The target is the copper chaperone PCu(A)C from Campylobacter.

Target sequence: MKSKFLALSLLAASLGFANAADIEIVDIYAKATPPGAKNTALFFDIKNNTDKPVKLVGASSPAAATGEIHTHKEVDGMKKMVQIENIEVPAMGEANLKPGGLHVMLMNIKAPIKEGDKLDATLEFDNGQKLELKDIVAKAVVAKKDGEHGHDHGGHHKH

Starting minibinder sequence: EFTEKEKKKFYKLLLKLVDKYPQADGDFVDAFQYDGKEAFDELIEYYKEELPEVYKIAIEVMNQ

Modelled complex:
């Protein structure tokens, strides 16, 4: 009884901060939808701060009918989005969900999603954790930046 | 809905977009795979204001 109370007390004291300690979702945004789009996507990084691998196995949002985990694959010389069962995040590692790669697809959106709109989502992991993400901002198309000034490393490349 | 010629043009478009404009690349994949030809054509026009470089590429490729 006393040890369980102490463990519960510790959990309650850390709820506002500890949820970000084990599995962190970083730089999450939604794709603003162009005209006629039936779906949208979520892009983010997953940081696993634990000593065991975890898998993202599900996603949902009130803004859509269903959520799926997708990647891009070349089939017969054509690029296609395909559903996959999960995304594994190595122990003490990360997974990156980016345009053109791994992503969460929100299927059959209930309304167009414009730049600056906000939506909520829930991510489910194979360890039983469900992470509720609120006020995810939708972003419009952005050109990918080429290179950088090279201030951060000894491996500067030529211009 | 898309002709074989249009599908080949679509793939060429994606190759030109994927490195510099990956979100636009994804939008065109969505339109092609899920939304249909009318939405795809509207997407090209949408980019005229949103990102004119993408519009220019799309018009050049699709009008080949």
């Amino acid at each position: 009884m006393k040890s369980k109370f102490l463990a519960l007390s510790l959990l309650a004291a850390s709820l506002g901060f500890a949820n970000a300690a084990d599995i962190e979702i970083v730089d999450i945004y939604a794709k603003a939808t162009p005209p006629g789009a039936k779906n949208t996507a979520l892009f983010f990084d997953i940081k696993n701060n634990t000593d065991k691998p975890v898998k993202l196995v599900g996603a949902s949002s009130p803004a859509a009918a269903t959520g799926e985990i997708h990647t891009h694959k070349e089939v017969d010389g054509m690029k296609k989005m395909v559903q996959i069962e999960n995304i594994e995040v190595p122990a003490m590692g990360e997974a990156n969900l980016k345009p053109g790669g791994l992503h969460v697809m929100l299927m059959n959106i209930k309304a167009p999603i414009k730049e600056g709109d906000k939506l909520d989502a829930t991510l489910e992991f194979d360890n039983g954790q469900k992470l509720e993400l609120k006020d995810i901002v939708a972003k419009a198309v952005v050109a990918k930046k080429d290179g950088e000034h090279g201030h951060d490393h000894g491996g500067h490349h030529k211009h | 809905e898309f002709t074989e010629k249009e599908k080949k043009k679509f793939y060429k478009l994606l190759l030109k977009l994927v490195d510099k404009y990956p979100q636009a690349d994804g939008d065109f994949v969505d339109a092609f795979q899920y939304d249909g030809k009318e939405a795809f054509d509207e997407l090209i026009e949408y980019y005229k204001e949103e990102l004119p470089e993408v519009y220019k590429i799309a018009i050049e490729v699709m009008n080949q």

All structures and binding effects here are computed rather than measured, and may be mistaken.

## Variant 1: E42->K

What does the charge reversal E42->K do in the binder's helix 3?

Predicted binding is essentially unchanged. E42 only grazes target P35 and G36, and the lysine finds no lasting partner. Although the binder shifts on the target, this peripheral side chain appears to matter little. The starting design remains the incumbent, the design on which the next variant is built.

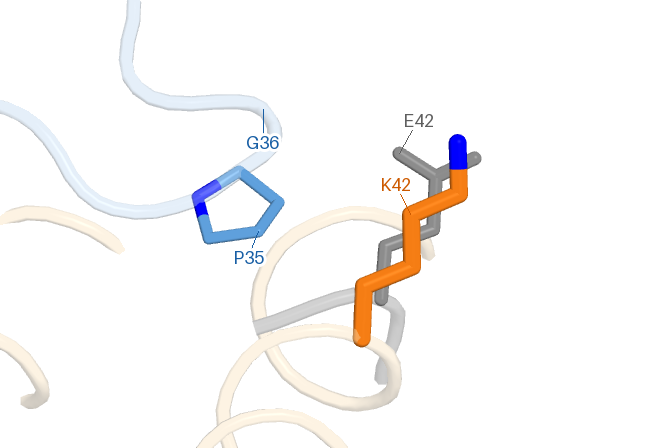
E42->K near target P35 and G36, with the old side chain gray, the new one orange and target residues blue. Here and below, any dashes link polar atoms that lie close in one sampled model; the description keeps to bonds found in a majority of the models.

## Variant 2: L14->F and Q33->S

How does the binder fare with L14->F in helix 1 and Q33->S in helix 2?

Predicted binding is much weaker, and both mutations are dropped. In the incumbent, L14 rests on target K79, while Q33 lies against target M81 and hydrogen-bonds to its backbone. The variant cannot be placed reliably. Serine may be too short to reach that strand, or phenylalanine too bulky, but their effects cannot be separated.

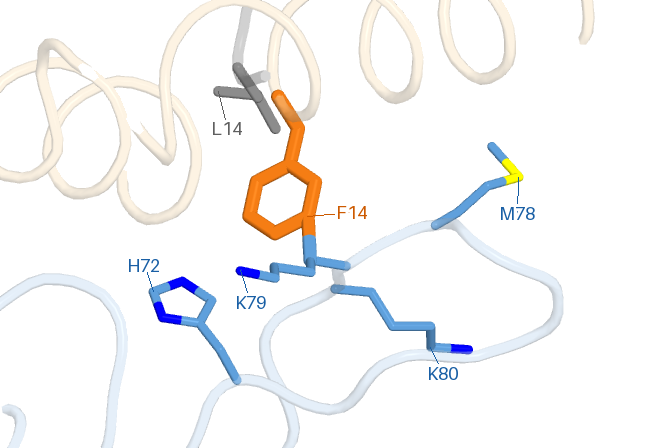
L14->F beside target H72, M78, K79 and K80.

## Variant 3: D30->E

Does one extra methylene, from D30->E in helix 2, matter?

Yes, predicted binding is stronger. D30 forms a salt bridge with target K31 and touches M81. Glutamate keeps the bridge, lies against target N39 and M105, and hydrogen-bonds to the N39 backbone. Binder V29 and Q33 also pick up target K80. The longer reach toward N39 probably helps, and E30 joins the incumbent.

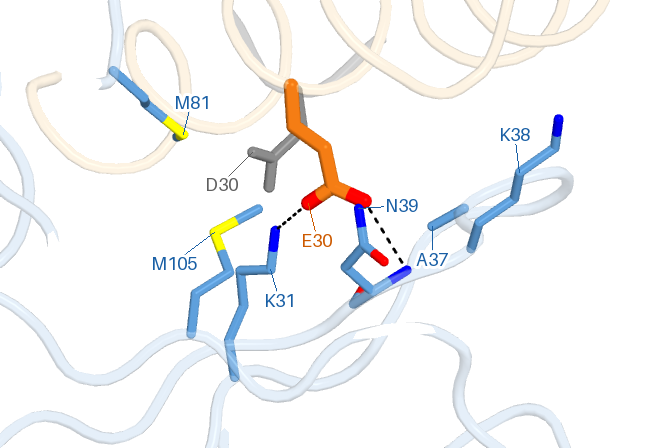
D30->E among target K31, N39, M81 and M105.

## Variant 4: D35->P

What follows from D35->P in helix 2?

The calculation strongly disfavors it, so D35 stays. The aspartate sits against target loop residues A37 and K38 and hydrogen-bonds to the K38 backbone. With proline, no dependable bound structure emerges. Proline has neither a polar side chain nor a backbone NH, so it may both remove the bond and distort the helix.

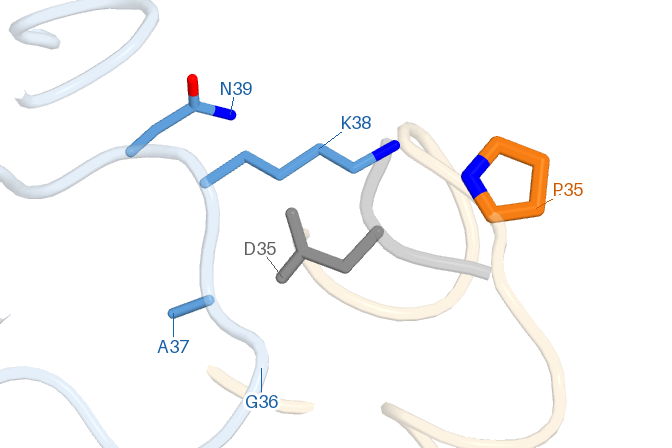
D35->P laid onto the earlier design's pose, near target G36, A37, K38 and N39.

## Variant 5: P22->H

What is the effect of P22->H, at the start of helix 2?

Predicted binding is reduced. P22 contacts target P99 and K144, whereas histidine only brushes target D146. Binder Y21 also loses target A143, though binder Y34 gains target M81. The compact proline plausibly seats this end of the helix better, and it is retained.

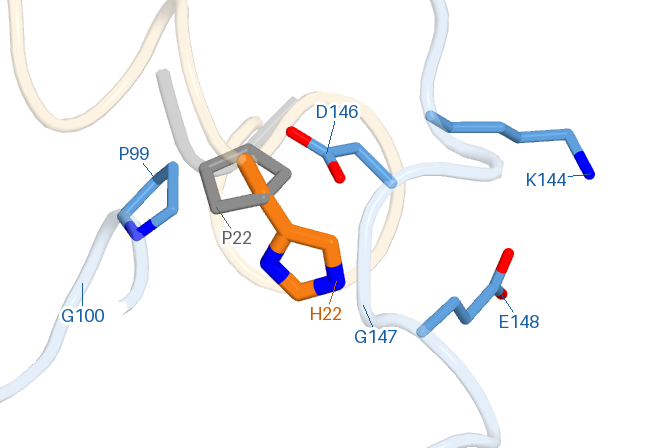
P22->H with target P99, G100, K144 and D146.

## Variant 6: D35->A and E42->R

How do D35->A in helix 2 and E42->R in helix 3 act together?

The predicted effect is negative, and neither is kept. Alanine loses the hydrogen bond to the target's K38 backbone and only skims G36 and K38. Arginine, like the glutamate before it, hardly reaches target P35 and G36. Binder P22 loses target K144, and binder E30 loses its K31 bridge and M105 contact. Given variants 1 and 4, position 35 is the likelier cause, though it is not isolated here.

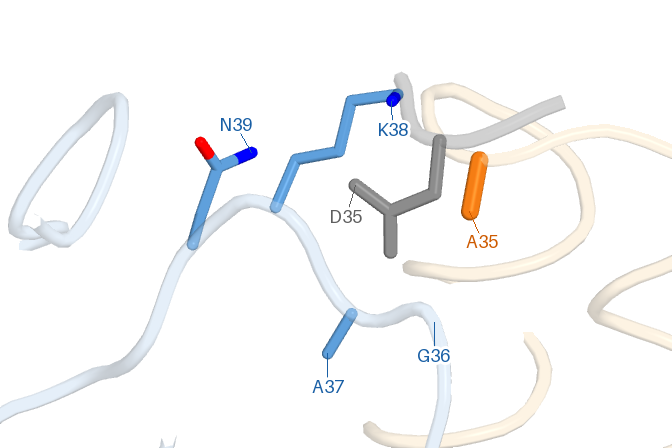
D35->A beside target G36, A37, K38 and N39.

## Variant 7: D27->I

What happens when D27->I replaces an acid in helix 2 with a hydrophobic residue?

Predicted binding is weaker. D27 pairs with target K31 and touches P34, while isoleucine contacts target V141 instead. Binder E30 and Y34 gain target M81, but E30 loses its bond to the N39 backbone, and binder P22 leaves target P99 and K144. The new packing apparently cannot replace the charge pair, so D27 stays.

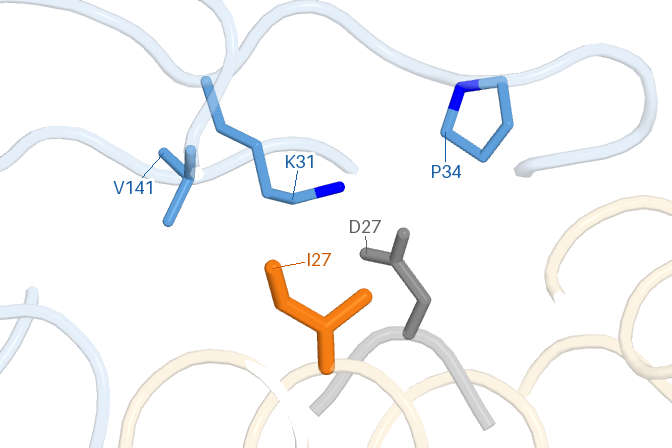
D27->I with target K31, P34 and V141.

## Variant 8: Y11->V and L15->D

What comes of two mutations in helix 1, Y11->V and L15->D?

Predicted binding is improved, and both enter the incumbent. Valine rests on target M78 as tyrosine did, and position 15 has no persistent target contact before or after. Binder L14 gains contact with target K79. These small differences do not clearly explain the result, and neither mutation can be credited alone.

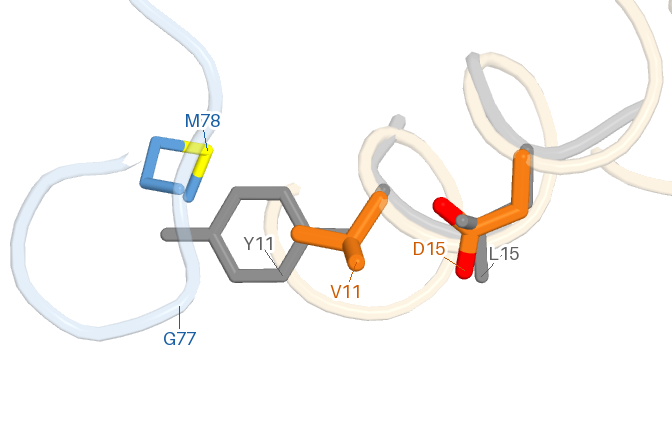
Y11->V and L15->D with target G77 and M78.

## Variant 9: D19->Y and P22->W

How are two aromatics received, from D19->Y in helix 1 and P22->W in helix 2?

The pair is strongly disfavored by the calculation and is discarded. D19 brushes target H157 and H159, while tyrosine has no stable partner. Tryptophan still meets target P99. Binder E30 gains a hydrogen bond to target N39 but loses its K31 bridge and M105 contact. Losing proline may be costly, as in variant 5, but D19->Y could contribute too.

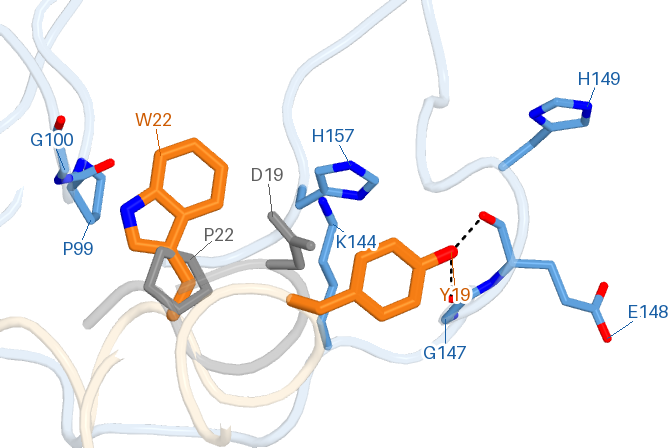
P22->W and D19->Y with target P99, G100, K144 and H157.

## Variant 10: D27->Y and D35->F

What if helix 2 takes both D27->Y and D35->F?

Predicted binding is greatly reduced, and the incumbent stands. The mutations remove the acid that pairs with target K31 and the one that bonds to the K38 backbone. The resulting placement is too uncertain to read contacts from. Variants 4 and 7 suggest that either loss could matter.

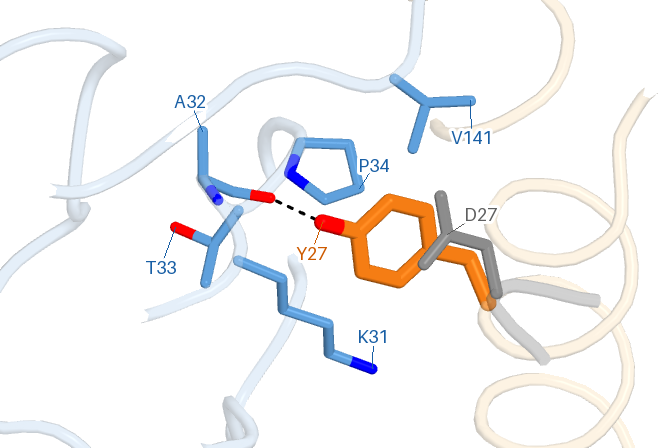
D27->Y near target K31, P34 and V141.

## Variant 11: G26->D

What does adding a side chain to helix 2 through G26->D do?

It leaves predicted binding about the same. Glycine scarcely reaches target H72 and M81. Aspartate hydrogen-bonds to target H72 and the G100 backbone, and fits against M81 and P99. The cost of stripping water from a carboxylate may offset these contacts. The incumbent keeps G26.

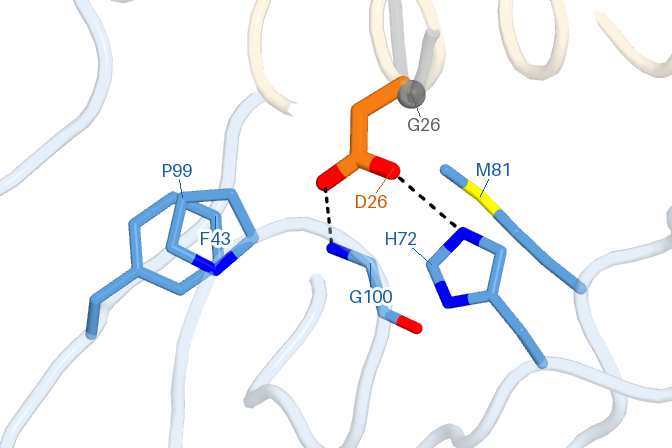
G26->D among target F43, H72, M81, P99 and G100.

## Variant 12: Q23->M

Does exchanging an amide for a thioether, with Q23->M in helix 2, change the prediction?

The predicted effect is neutral, so Q23 stays. Methionine keeps glutamine's contacts with target K31, P99 and V141 and adds Y29. Meanwhile binder E30 trades its bridge to target K31 and its M105 contact for a hydrogen bond to N39. Gains and losses may cancel.

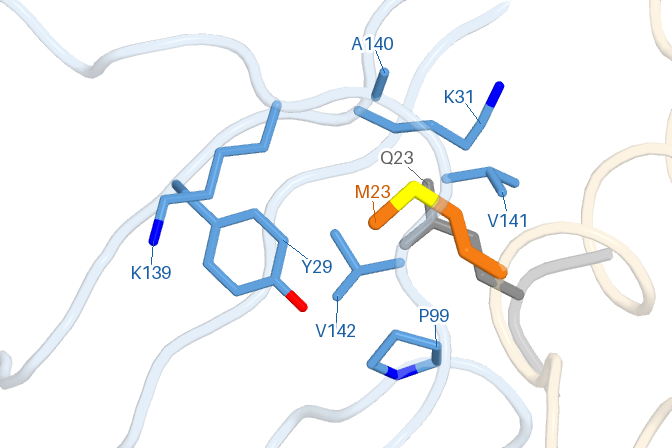
Q23->M with target Y29, K31, P99 and V141.

## Variant 13: V29->A and L51->P

What results from V29->A in helix 2 with L51->P in the loop after helix 3?

The predicted effect is strongly negative, and both are dropped. V29 lies across target K79, K80 and M81, whereas alanine only just reaches M81. Position 51 goes from grazing target A143 to contacting V141. Binder Q23 gains a bond to the target's K139 backbone, and binder Y34 meets M81. Lost packing on the strand is a plausible cause, but proline could also strain the binder's loop.

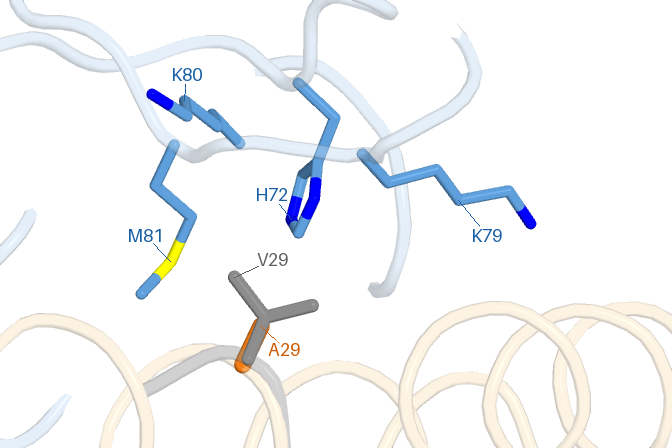
V29->A beside target H72, K79, K80 and M81.

## Variant 14: D25->F

How does D25->F, an acid-to-aromatic mutation in helix 2, fare?

It is favored by the calculation and becomes part of the incumbent. D25 forms a salt bridge with target K79, while phenylalanine nestles against target H72, K79 and G100. Binder V18 also gains target K79, binder V29 gains H72, and binder E30 hydrogen-bonds to N39. Lysine has a long nonpolar stem, and covering it and its neighbors may be worth more here than pairing with its charge.

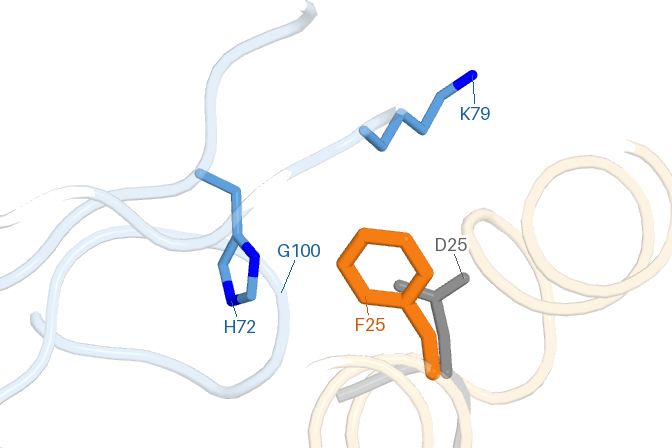
D25->F with target H72, K79 and G100.

## Variant 15: G26->D

With F25 now next to it in helix 2, what does G26->D do?

Predicted binding is again about unchanged, and the mutation is not kept. Glycine's faint contacts give way to the same hydrogen bonds with target H72 and the G100 backbone, and the same packing against M81 and P99. The neighboring ring does not seem to alter the balance.

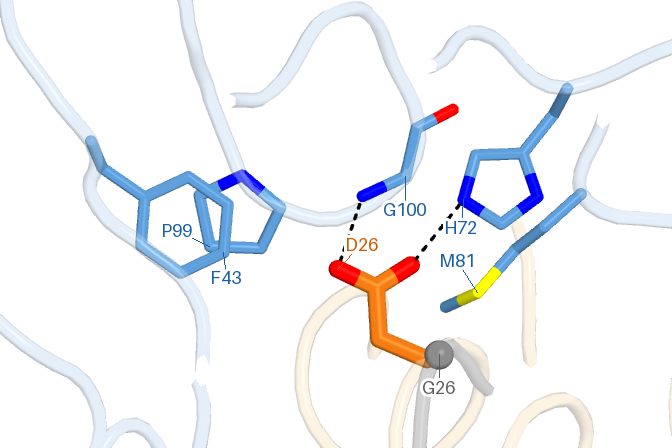
G26->D near target F43, H72, M81, P99 and G100.

## Variant 16: F10->I and G26->D

What happens when F10->I in helix 1 accompanies G26->D in helix 2?

Predicted binding is stronger, and both are carried forward. Isoleucine contacts target M78 as phenylalanine did, and D26 repeats its bonds to target H72 and G100. Binder V11 gains target G77, while binder L14 loses K79. Since G26->D alone is neutral on the same incumbent, F10->I appears to make the difference, by itself or together with D26. A smaller side chain may let helix 1 settle better.

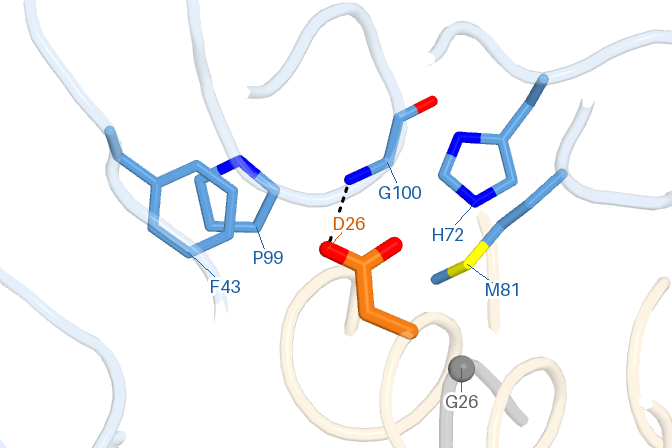
G26->D with target F43, H72, M81, P99 and G100.

## Variant 17: Q23->Y

How does the design respond to Q23->Y in helix 2?

The calculation shows no clear preference, so Q23 remains. Here glutamine touches target P99 and V141 and bonds to the V142 backbone. Tyrosine touches target K31, A140 and V141 and bonds to the A32 and K139 backbones, while binder E30 loses its K31 bridge and M105 contact. As with methionine, the contacts seem to be exchanged for little net gain.

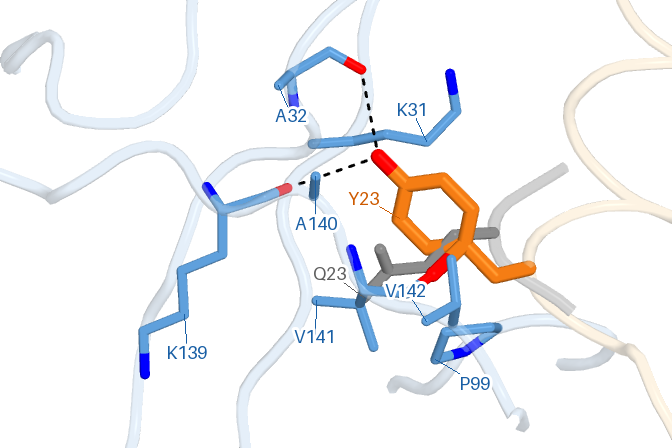
Q23->Y among target K31, A32, K139, A140 and V141.

## Variant 18: D26->V

What does making position 26 of helix 2 nonpolar, through D26->V, do?

Predicted binding holds about level, and D26 stays. Valine gives up the hydrogen bonds to target H72 and G100, keeps M81 and P99, and adds K31. Binder V29 loses target H72, and binder E30 loses its K31 bridge and M105 contact. Together with variants 11 and 15, this suggests that the aspartate's bonds bring little net benefit.

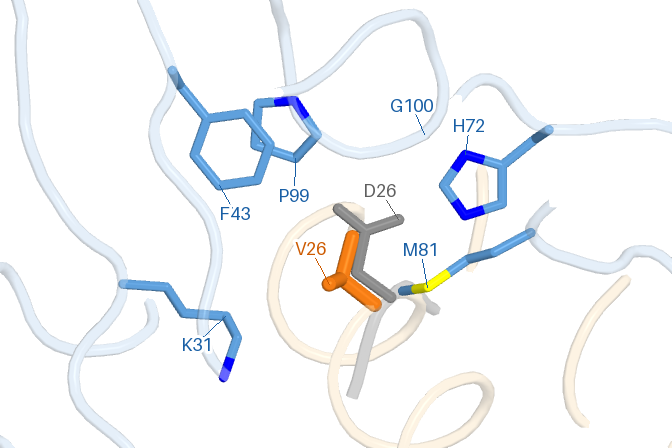
D26->V with target K31, H72, M81, P99 and G100.

## Variant 19: I10->W and E53->N

What is the outcome of I10->W in helix 1 with E53->N in helix 4?

Predicted binding is much weaker, and neither is adopted. I10 rests on target M78, but tryptophan holds no lasting contact, and binder V11 loses target G77. Position 53 has no steady partner on the target in either form. Tryptophan may be too large for this site, although an effect of E53->N on the binder itself cannot be excluded.

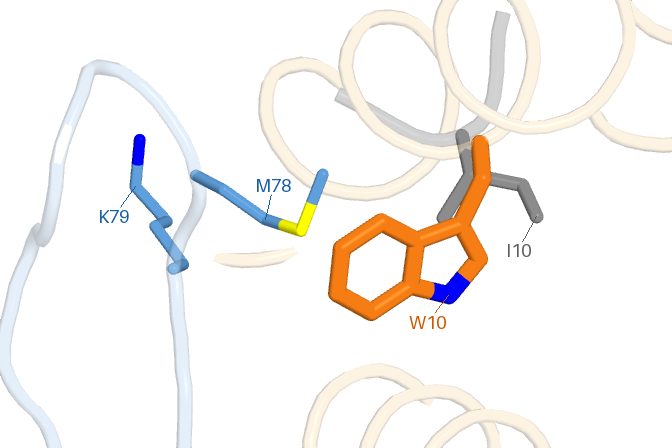
I10->W near target M78 and K79.

## The resulting design

The best design overall is variant 16, which carries F10->I, Y11->V, L15->D, D25->F, G26->D and D30->E. Its predicted binding is much stronger than that of the start, and its interface is modelled with confidence.

Final sequence: EFTEKEKKKIVKLLDKLVDKYPQAFDDFVEAFQYDGKEAFDELIEYYKEELPEVYKIAIEVMNQ

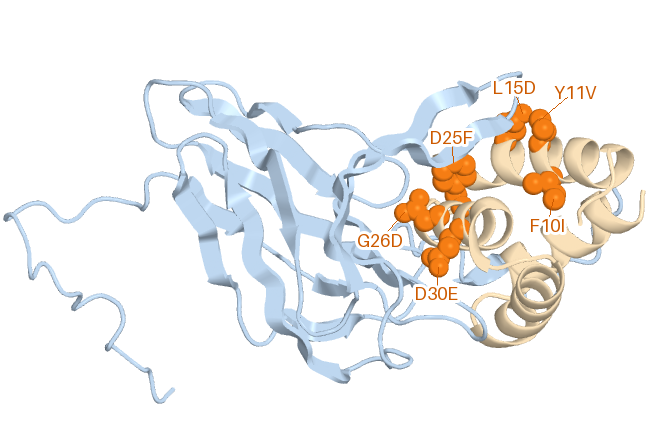
The whole final complex, with the target pale blue, the binder pale orange and the side chains that differ from the start as orange spheres.

## What the predictions favor

Helix 2 of the binder carries most of the interface. The predictions favor acids at three of its positions: aspartate at 27 to pair with target K31, glutamate at 30 to reach target N39, and aspartate at 35 to bond to the target's K38 backbone. They also favor proline at 22, against target P99, and phenylalanine at 25, over target H72, K79 and G100. Binder V29 and Q33 lie along the target strand at K80 and M81 and appear worth keeping, though each is changed only in a double mutant.

In helix 1, the favored designs place modest, branched hydrophobic residues at 10 and 11 against target M78, and binder D15 pairs with target K79 in the final model. Binder Y34 covers target M105 and M107, while binder A39, L43 and Y46 cover the target loop from P34 to G36, but alternatives at these four positions are untested.

Binder positions 23, 26 and 42 are more permissive, and extra contacts at 23 or 26 do not by themselves improve predicted binding. The calculations argue against nonpolar replacements for binder D27 or D35 and against large rings in place of P22. Less certainly, because the evidence comes from paired mutations, they also discourage shortening V29 or Q33 and placing tryptophan at 10.